Researcher: The target is a bacterial BrnT family toxin: MEFEWDSLKDQGNIKKHGISFDDAMQVFNDIHAIIIPDDRFDYQEDRFIITGEIMGRIHVVAYCERENNITRIISARKATRREVKRYANS

The starting binder is this nanobody, numbered sequentially along its chain: DVQLVESGGGLVQPGGSLRLSCAASGDTKNITRMGWYRQAPGKQRELVATILLRLPPLYADSVKGRFTISRDNAKNTVYLQMNSLRPEDTAVYYCNAIAYLGVDYLRNYWGQGTLVTVSS

Backbone model:
Amino acid sequence: MEFEWDSLKDQGNIKKHGISFDDAMQVFNDIHAIIIPDDRFDYQEDRFIITGEIMGRIHVVAYCERENNITRIISARKATRREVKRYANS
Amino acid sequence: DVQLVESGGGLVQPGGSLRLSCAASGDTKNITRMGWYRQAPGKQRELVATILLRLPPLYADSVKGRFTISRDNAKNTVYLQMNSLRPEDTAVYYCNAIAYLGVDYLRNYWGQGTLVTVSS
């Protein structure tokens, strides 16, 4: 699996949420991860939200699928209590 | 609703192989994760392998290199190929599916389970 992202969005995510997209890649190695479609807007491409563990804490990572098995990371943040409960009950 | 039916369990010698199948039927289009759990006597149920949408499969450390999960989308079926089986792999194996049904609604579906016994 290969990853890509916008470097300015990565820097903004670090400033706003304290997590880099490089670290956010760890979520894709969590066997307990859950995925839901991101249907908040009519995006040009299918977007998803993956919930899983990054460095011992549950996070929510928005991503989309690109050509050639490339995953584009869009945003990452710590999970809320509700999101942690949803993850634990899966 | 989704129904899951496992098959392929049985008795096998250590070092042997088995292939488990899980056929999914019903409202399968909303499934976002399929996987296999197992539960040995006196132990908690544990996740052994998963497939999420088109992401690569993931495995528990205890089964990496020995077990392979795969999917046949035409048959709505997932498989668990279990090689190099050990007595500690003895368990009831359950197929699981997670479906996204809307905002804040994830639903787990479970099969009835299939017994795998690895006897010395």

Modeller: Every structure and outcome here is a computed view of the interface, not a laboratory measurement.

Researcher: Can you tell me whether the binder edit Leu58Arg damages the interface?

Modeller: Yes, predicted binding suffers badly. Leu58, in CDR2, rests against the target's Asn29 and Ile31. Arginine keeps both contacts and also reaches target Phe28, hydrogen bonding to its backbone. The extra bond apparently cannot pay for putting a long, charged side chain where a compact hydrophobic one fits. The starting design remains the template.

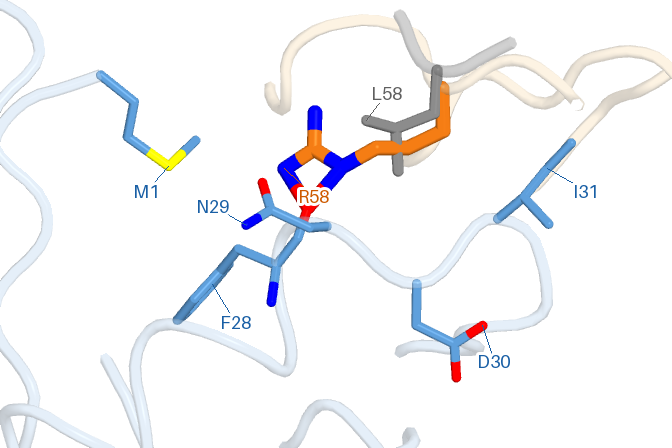
Leu58Arg near target Phe28, Asn29 and Ile31, with the old side chain gray, the new one orange and target residues blue. Each close-up shows one of several predicted models, with close polar atoms joined by dashes; the discussion ignores those that don't recur across predictions.

Researcher: Which way does affinity move with Met34Val?

Modeller: Upward, in the prediction. Neither side chain at this CDR1 position holds a lasting contact with the target, but binder Leu53 gains one with target Ile35. Position 34 usually faces a nanobody's core, so valine may help indirectly by adjusting how the loops sit. Met34Val joins the template.

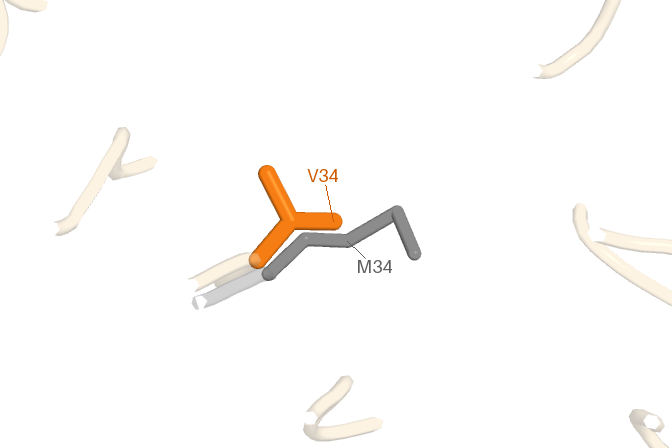
Met34Val, with no target residue near enough to show.

Researcher: Would Leu58Lys with Tyr100Phe disrupt binding?

Modeller: Yes, modelled binding is severely disrupted. Lysine behaves much like arginine, staying against target Asn29 and Ile31 and bonding to the backbone of Phe28. In CDR3, phenylalanine keeps tyrosine's contacts with target Ile36 and Pro37. The resemblance to Leu58Arg casts suspicion on lysine, though this round cannot separate the edits. Neither is kept.

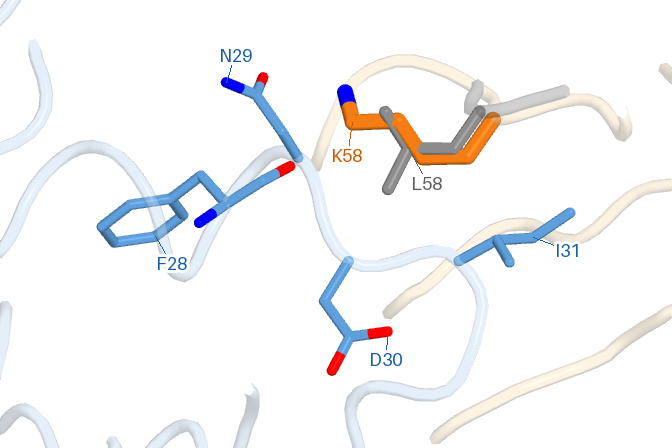
Leu58Lys beside target Phe28, Asn29, Asp30 and Ile31.

Researcher: Predict the direction in which Leu52Ile shifts affinity.

Modeller: Downward; predicted affinity drops steeply. Leu52 in CDR2 lies across target Ala33, Ile34 and Ile35. Isoleucine loses Ile34, although binder Arg54 gains packing against target Glu65. The two isomers are similarly hydrophobic, so shape is the likely issue: branching next to the backbone may fit this stretch poorly. Leucine stays.

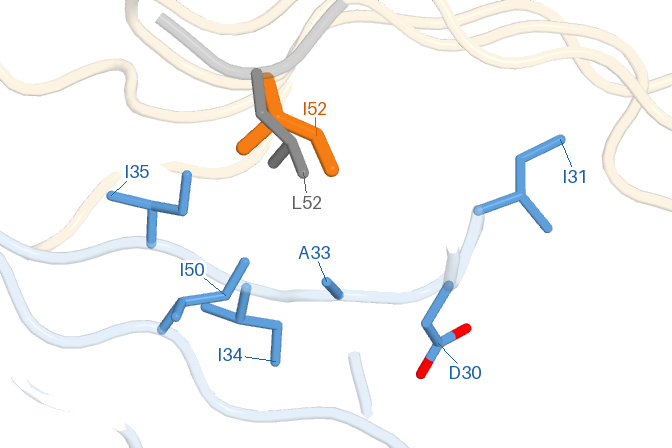
Leu52Ile with target Ala33, Ile34 and Ile35.

Researcher: Would the Ile98Thr variant be a stronger or a weaker candidate?

Modeller: Weaker, by the prediction. Ile98 in CDR3 touches target Ser90, whereas the smaller, more polar threonine finds no stable partner. Binder Arg33 also loses its hydrogen bond to the backbone of target His32, while binder Arg54 gains packing with target Glu65. Hydrophobic bulk at 98 may support this part of the interface, and the template keeps isoleucine.

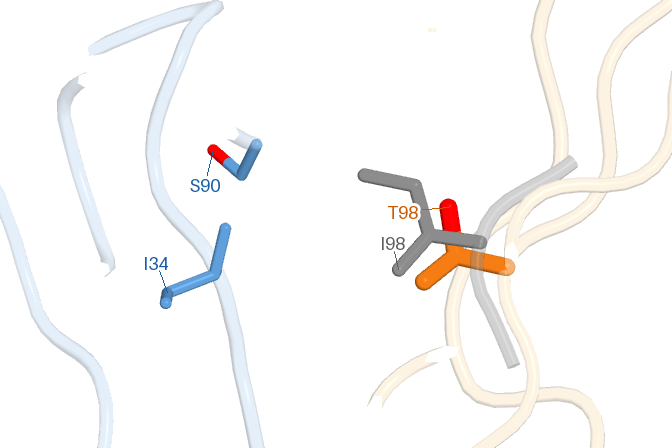
Ile98Thr near target Ile34 and Ser90.

Researcher: How does Ala99Val alter the way the binder recognises the target?

Modeller: Predicted recognition is essentially unchanged. Neither alanine nor valine at this CDR3 position engages the target consistently, which probably explains why the added bulk is tolerated. Binder Arg54 again settles against target Glu65, with no evident benefit. The edit is not carried forward.

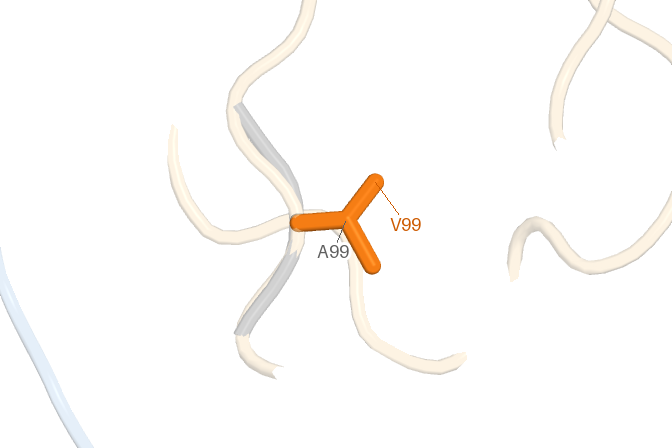
Ala99Val, with no target residue within drawing distance.

Researcher: Does Leu58Tyr together with Tyr100Ser damage the interface?

Modeller: Yes, binding is expected to suffer greatly. In the template, Leu58 meets target Asn29 and Ile31, and Tyr100 covers target Ile36 and Pro37. The variant cannot be placed reliably on the target, so its contacts are unknown. Crowding at 58, losing the ring at 100, or both could be responsible. Both edits are dropped.

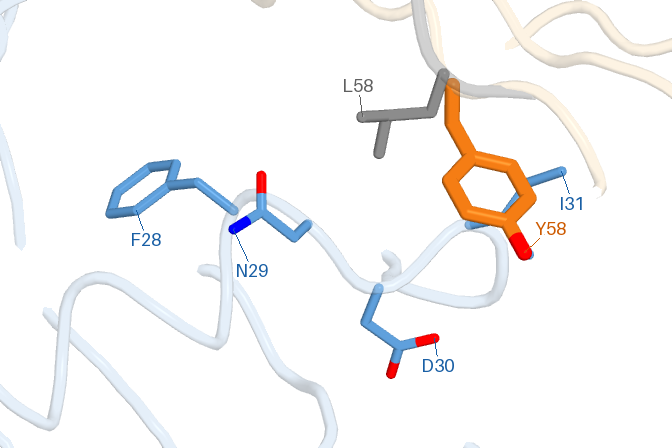
Leu58Tyr laid onto the template's pose, beside target Phe28, Asn29 and Ile31.

Researcher: In which direction does Tyr100Met move affinity?

Modeller: Downward, as computed. Tyrosine spans target Ile36 and Pro37, while methionine holds only Ile36. Aromatic rings stack well against proline, and a flexible chain probably cannot replace that flat surface. Tyr100 stays in the template.

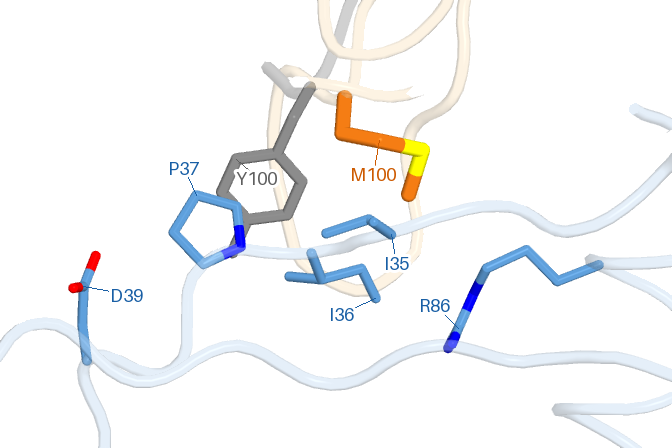
Tyr100Met with target Ile35, Ile36, Pro37 and Asp39.

Researcher: Would Thr32Ile disrupt binding?

Modeller: Yes, predicted binding weakens. Thr32 in CDR1 hydrogen bonds to the backbone of Ile35, on a target strand. Isoleucine is similarly branched but has no hydroxyl, and it only grazes that residue. The lost bond is the likely cost, and threonine is retained.

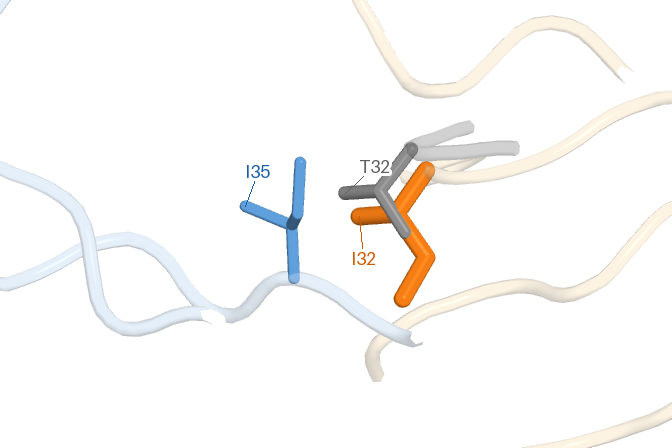
Thr32Ile beside target Ile35.

Researcher: What shift in affinity do you predict for Val103Pro with Arg107Ala?

Modeller: Upward; affinity is expected to rise. Neither original CDR3 residue has a regular partner on the target. Pro103 now accepts a hydrogen bond from target Arg86 through its backbone, while Ala107 stays uninvolved. Proline may steady the loop, and removing a positive charge may suit the arginine-bearing target helix, but neither edit can be credited alone. Both enter the template.

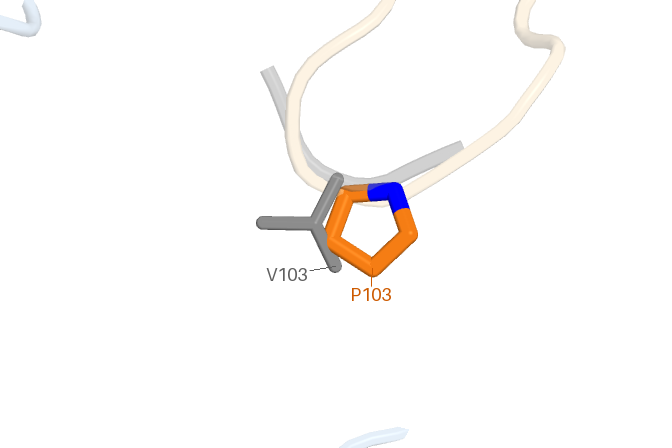
Val103Pro, with no target residue close enough to appear.

Researcher: Would Tyr59Phe with Pro103Tyr make a stronger or a weaker candidate?

Modeller: Neither; it is predicted to be about equivalent. Either ring at CDR2 position 59 only brushes target Ile31. Tyr103 gives up proline's backbone bond to target Arg86, which suggests that bond is dispensable, unless the other edit compensates. The template stands.

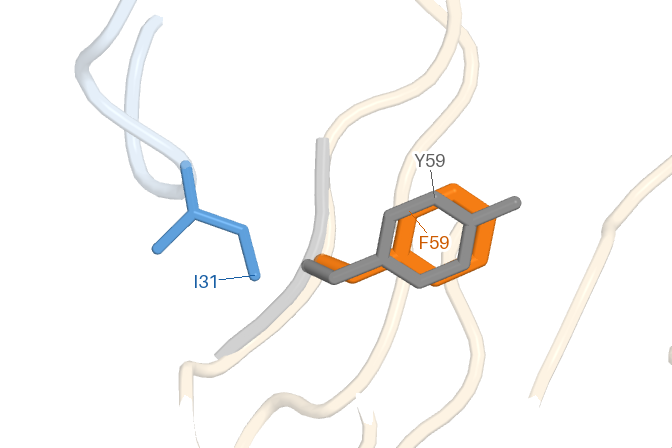
Tyr59Phe next to target Ile31.

Researcher: How do Thr32Ile and Asp104Arg together alter recognition?

Modeller: Modelled recognition worsens sharply. Binder Thr32 bonds to the backbone of target Ile35, and Asp104 in CDR3, initially paired with target Arg86, forms a salt bridge with Arg82 in this template. The variant has no trustworthy bound arrangement to inspect. Reversing the charge near those arginines plausibly adds repulsion to the penalty already seen for Thr32Ile. Neither edit is kept.

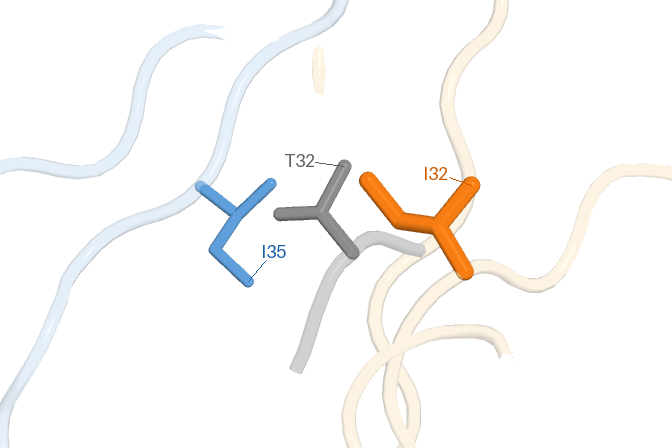
Thr32Ile, one edit of the pair, near target Ile35.

Researcher: Can you tell me whether Ile98Leu harms the interface?

Modeller: No, predicted binding holds. Leucine keeps the contact with target Ser90 and adds target Ile34, without a clear advantage. Alongside the threonine result, this suggests that position 98 needs hydrophobic bulk but tolerates different branching. The template retains Ile98.

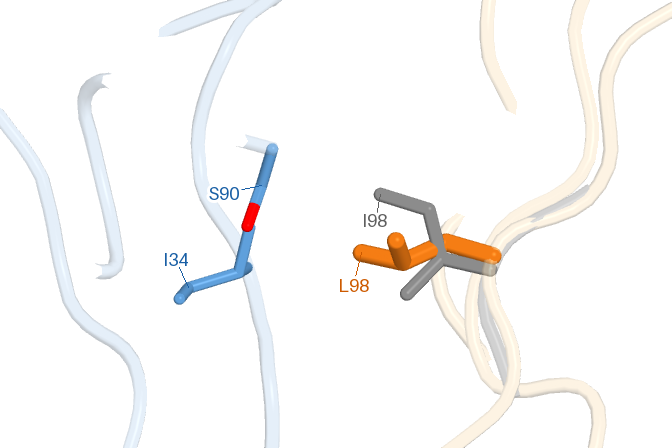
Ile98Leu with target Ile34 and Ser90.

Researcher: Where does affinity go with Arg33Lys?

Modeller: Upward, according to the prediction. Arg33 in CDR1 hydrogen bonds to the target backbone at His32 and Ala33; lysine bonds at Ile31 and Ala33 instead. Binder Thr50 meanwhile loses its own bond to target Ile31. Lysine's compact charged tip may fit among these backbone carbonyls better than arginine's broad one. Arg33Lys becomes part of the template.

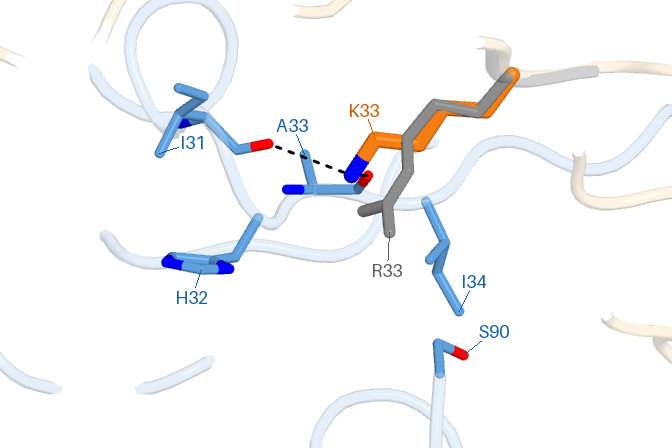
Arg33Lys beside target Ile31, His32, Ala33 and Ile34.

Researcher: Would Thr32Ile disrupt binding on this template?

Modeller: Yes, computed binding weakens again. Isoleucine trades the bond to target Ile35's backbone for contact with target Ile34, which binder Lys33, Ile98 and Leu106 now touch too. Binder Leu55 loses target Tyr63. The added packing seems a poor substitute for the hydrogen bond, so Thr32 stays.

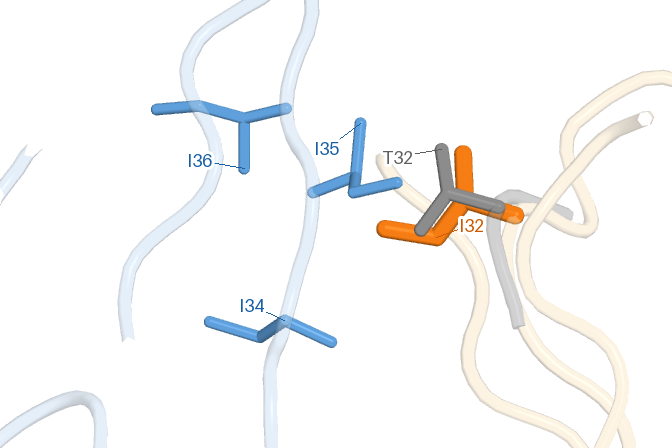
Thr32Ile with target Ile34, Ile35 and Ile36.

Researcher: Predict how Thr50Gly with Leu55Ile shifts affinity.

Modeller: Downward; predicted affinity falls. Both sit in CDR2. Thr50 leans on target Ile31, which glycine hardly reaches. Leu55 nestles among target Met1, Phe28, Ile35 and Tyr63, and isoleucine misses Tyr63. Binder Leu52 and Leu53 also lose target Ile34 and Ile35, respectively. The loop's hydrophobic packing appears to loosen, though either edit could be the cause. Both are left behind.

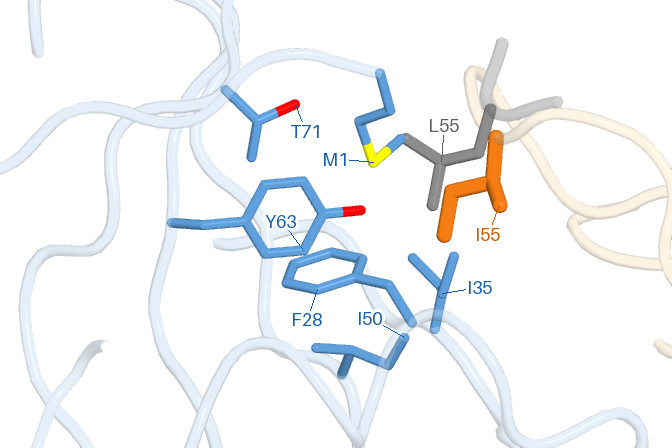
Leu55Ile among target Met1, Phe28, Ile35 and Tyr63.

Researcher: Is the variant with Leu52Glu and Leu53Phe a stronger or a weaker candidate?

Modeller: Much weaker, as modelled. Glu52 still touches target Ile35 and bonds to its backbone, but abandons Ala33 and Ile34. Phe53 loses leucine's hold on target Ile35 and Phe48. Binder Thr32 loses its hydrogen bond and Leu55 its contact with target Tyr63, while binder Arg54 gains packing with target Phe48 and Glu65. A charge on a hydrophobic patch and a bulkier neighbour could each unsettle the loop. The template keeps both leucines.

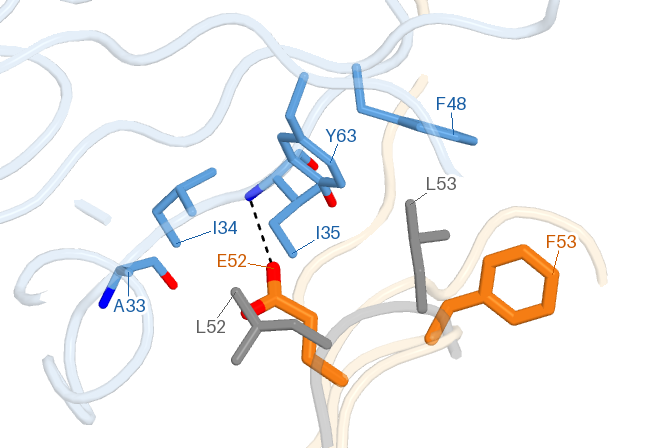
Leu52Glu and Leu53Phe near target Ala33, Ile34, Ile35 and Phe48.

Researcher: What does Leu58Trp do to recognition?

Modeller: Predicted recognition becomes far poorer. Leucine fits against target Asn29 and Ile31, but with tryptophan no dependable placement of the binder emerges. Since tryptophan is uncharged, size or shape probably matters here, consistent with the arginine, lysine and tyrosine variants. Leu58 remains.

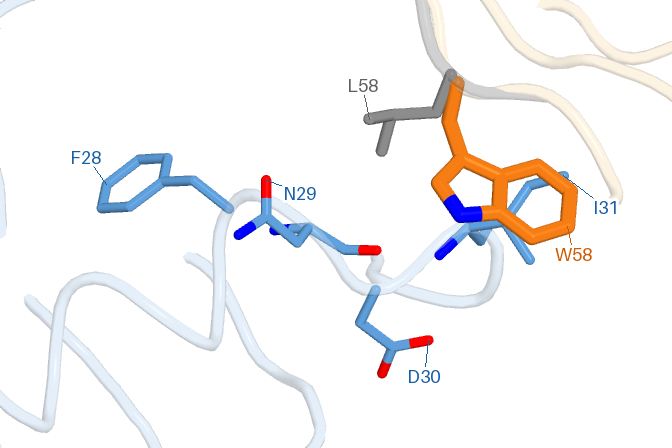
Leu58Trp laid onto the template's pose, near target Phe28, Asn29 and Ile31.

Researcher: Does Tyr100Phe on its own damage the interface?

Modeller: No, binding is expected to hold. Phenylalanine covers target Ile36 and Pro37 as tyrosine does, so the ring seems to matter and the hydroxyl little. This also points to lysine as the problem in the earlier pairing with Leu58Lys. With no clear gain, the template keeps tyrosine.

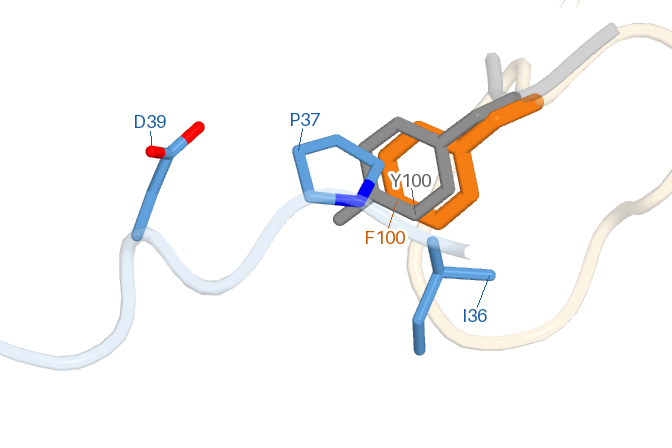
Tyr100Phe beside target Ile36, Pro37 and Asp39.

Researcher: Which design comes out best overall?

Modeller: The template carrying Arg33Lys, Met34Val, Val103Pro and Arg107Ala. It is predicted to bind far better than the starting design, with a confidently modelled interface. Its sequence is: DVQLVESGGGLVQPGGSLRLSCAASGDTKNITKVGWYRQAPGKQRELVATILLRLPPLYADSVKGRFTISRDNAKNTVYLQMNSLRPEDTAVYYCNAIAYLGPDYLANYWGQGTLVTVSS

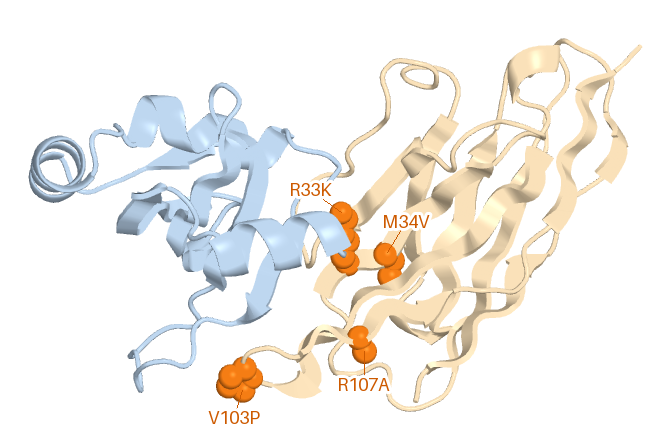
The whole final complex, with the target pale blue, the binder pale orange and side chains that differ from the start as orange spheres.

Researcher: What does this target want from a binder?

Modeller: The predictions favor closely fitted hydrophobic side chains along the target's stretch from Phe28 to Pro37, together with hydrogen bonds to its backbone. CDR2 supplies much of the packing through Leu52, Leu53, Leu55 and Leu58, with the clearest case for leucine at 52 and 58. CDR1 supplies the bonds, through a hydroxyl at 32 and lysine in preference to arginine at 33. Valine at binder position 34 helps, apparently indirectly.

In CDR3, they favor isoleucine or leucine at 98 and an aromatic ring at 100. Pro103 with Ala107 helps as a pair, though proline may be replaceable. The best design also has salt bridges from binder Asp104 to target Arg82 and from binder Arg54 to target Glu65, although no round isolates either.

They disfavor long, charged or bulky residues at binder position 58, isoleucine at 52 or 32, threonine at 98 and loss of the ring at 100. On the evidence of paired edits only, they also argue against a negative charge at 52, a positive one at 104, and glycine at 50 with isoleucine at 55. Across these predictions, preserving the fit at the key positions counts for more than adding contacts.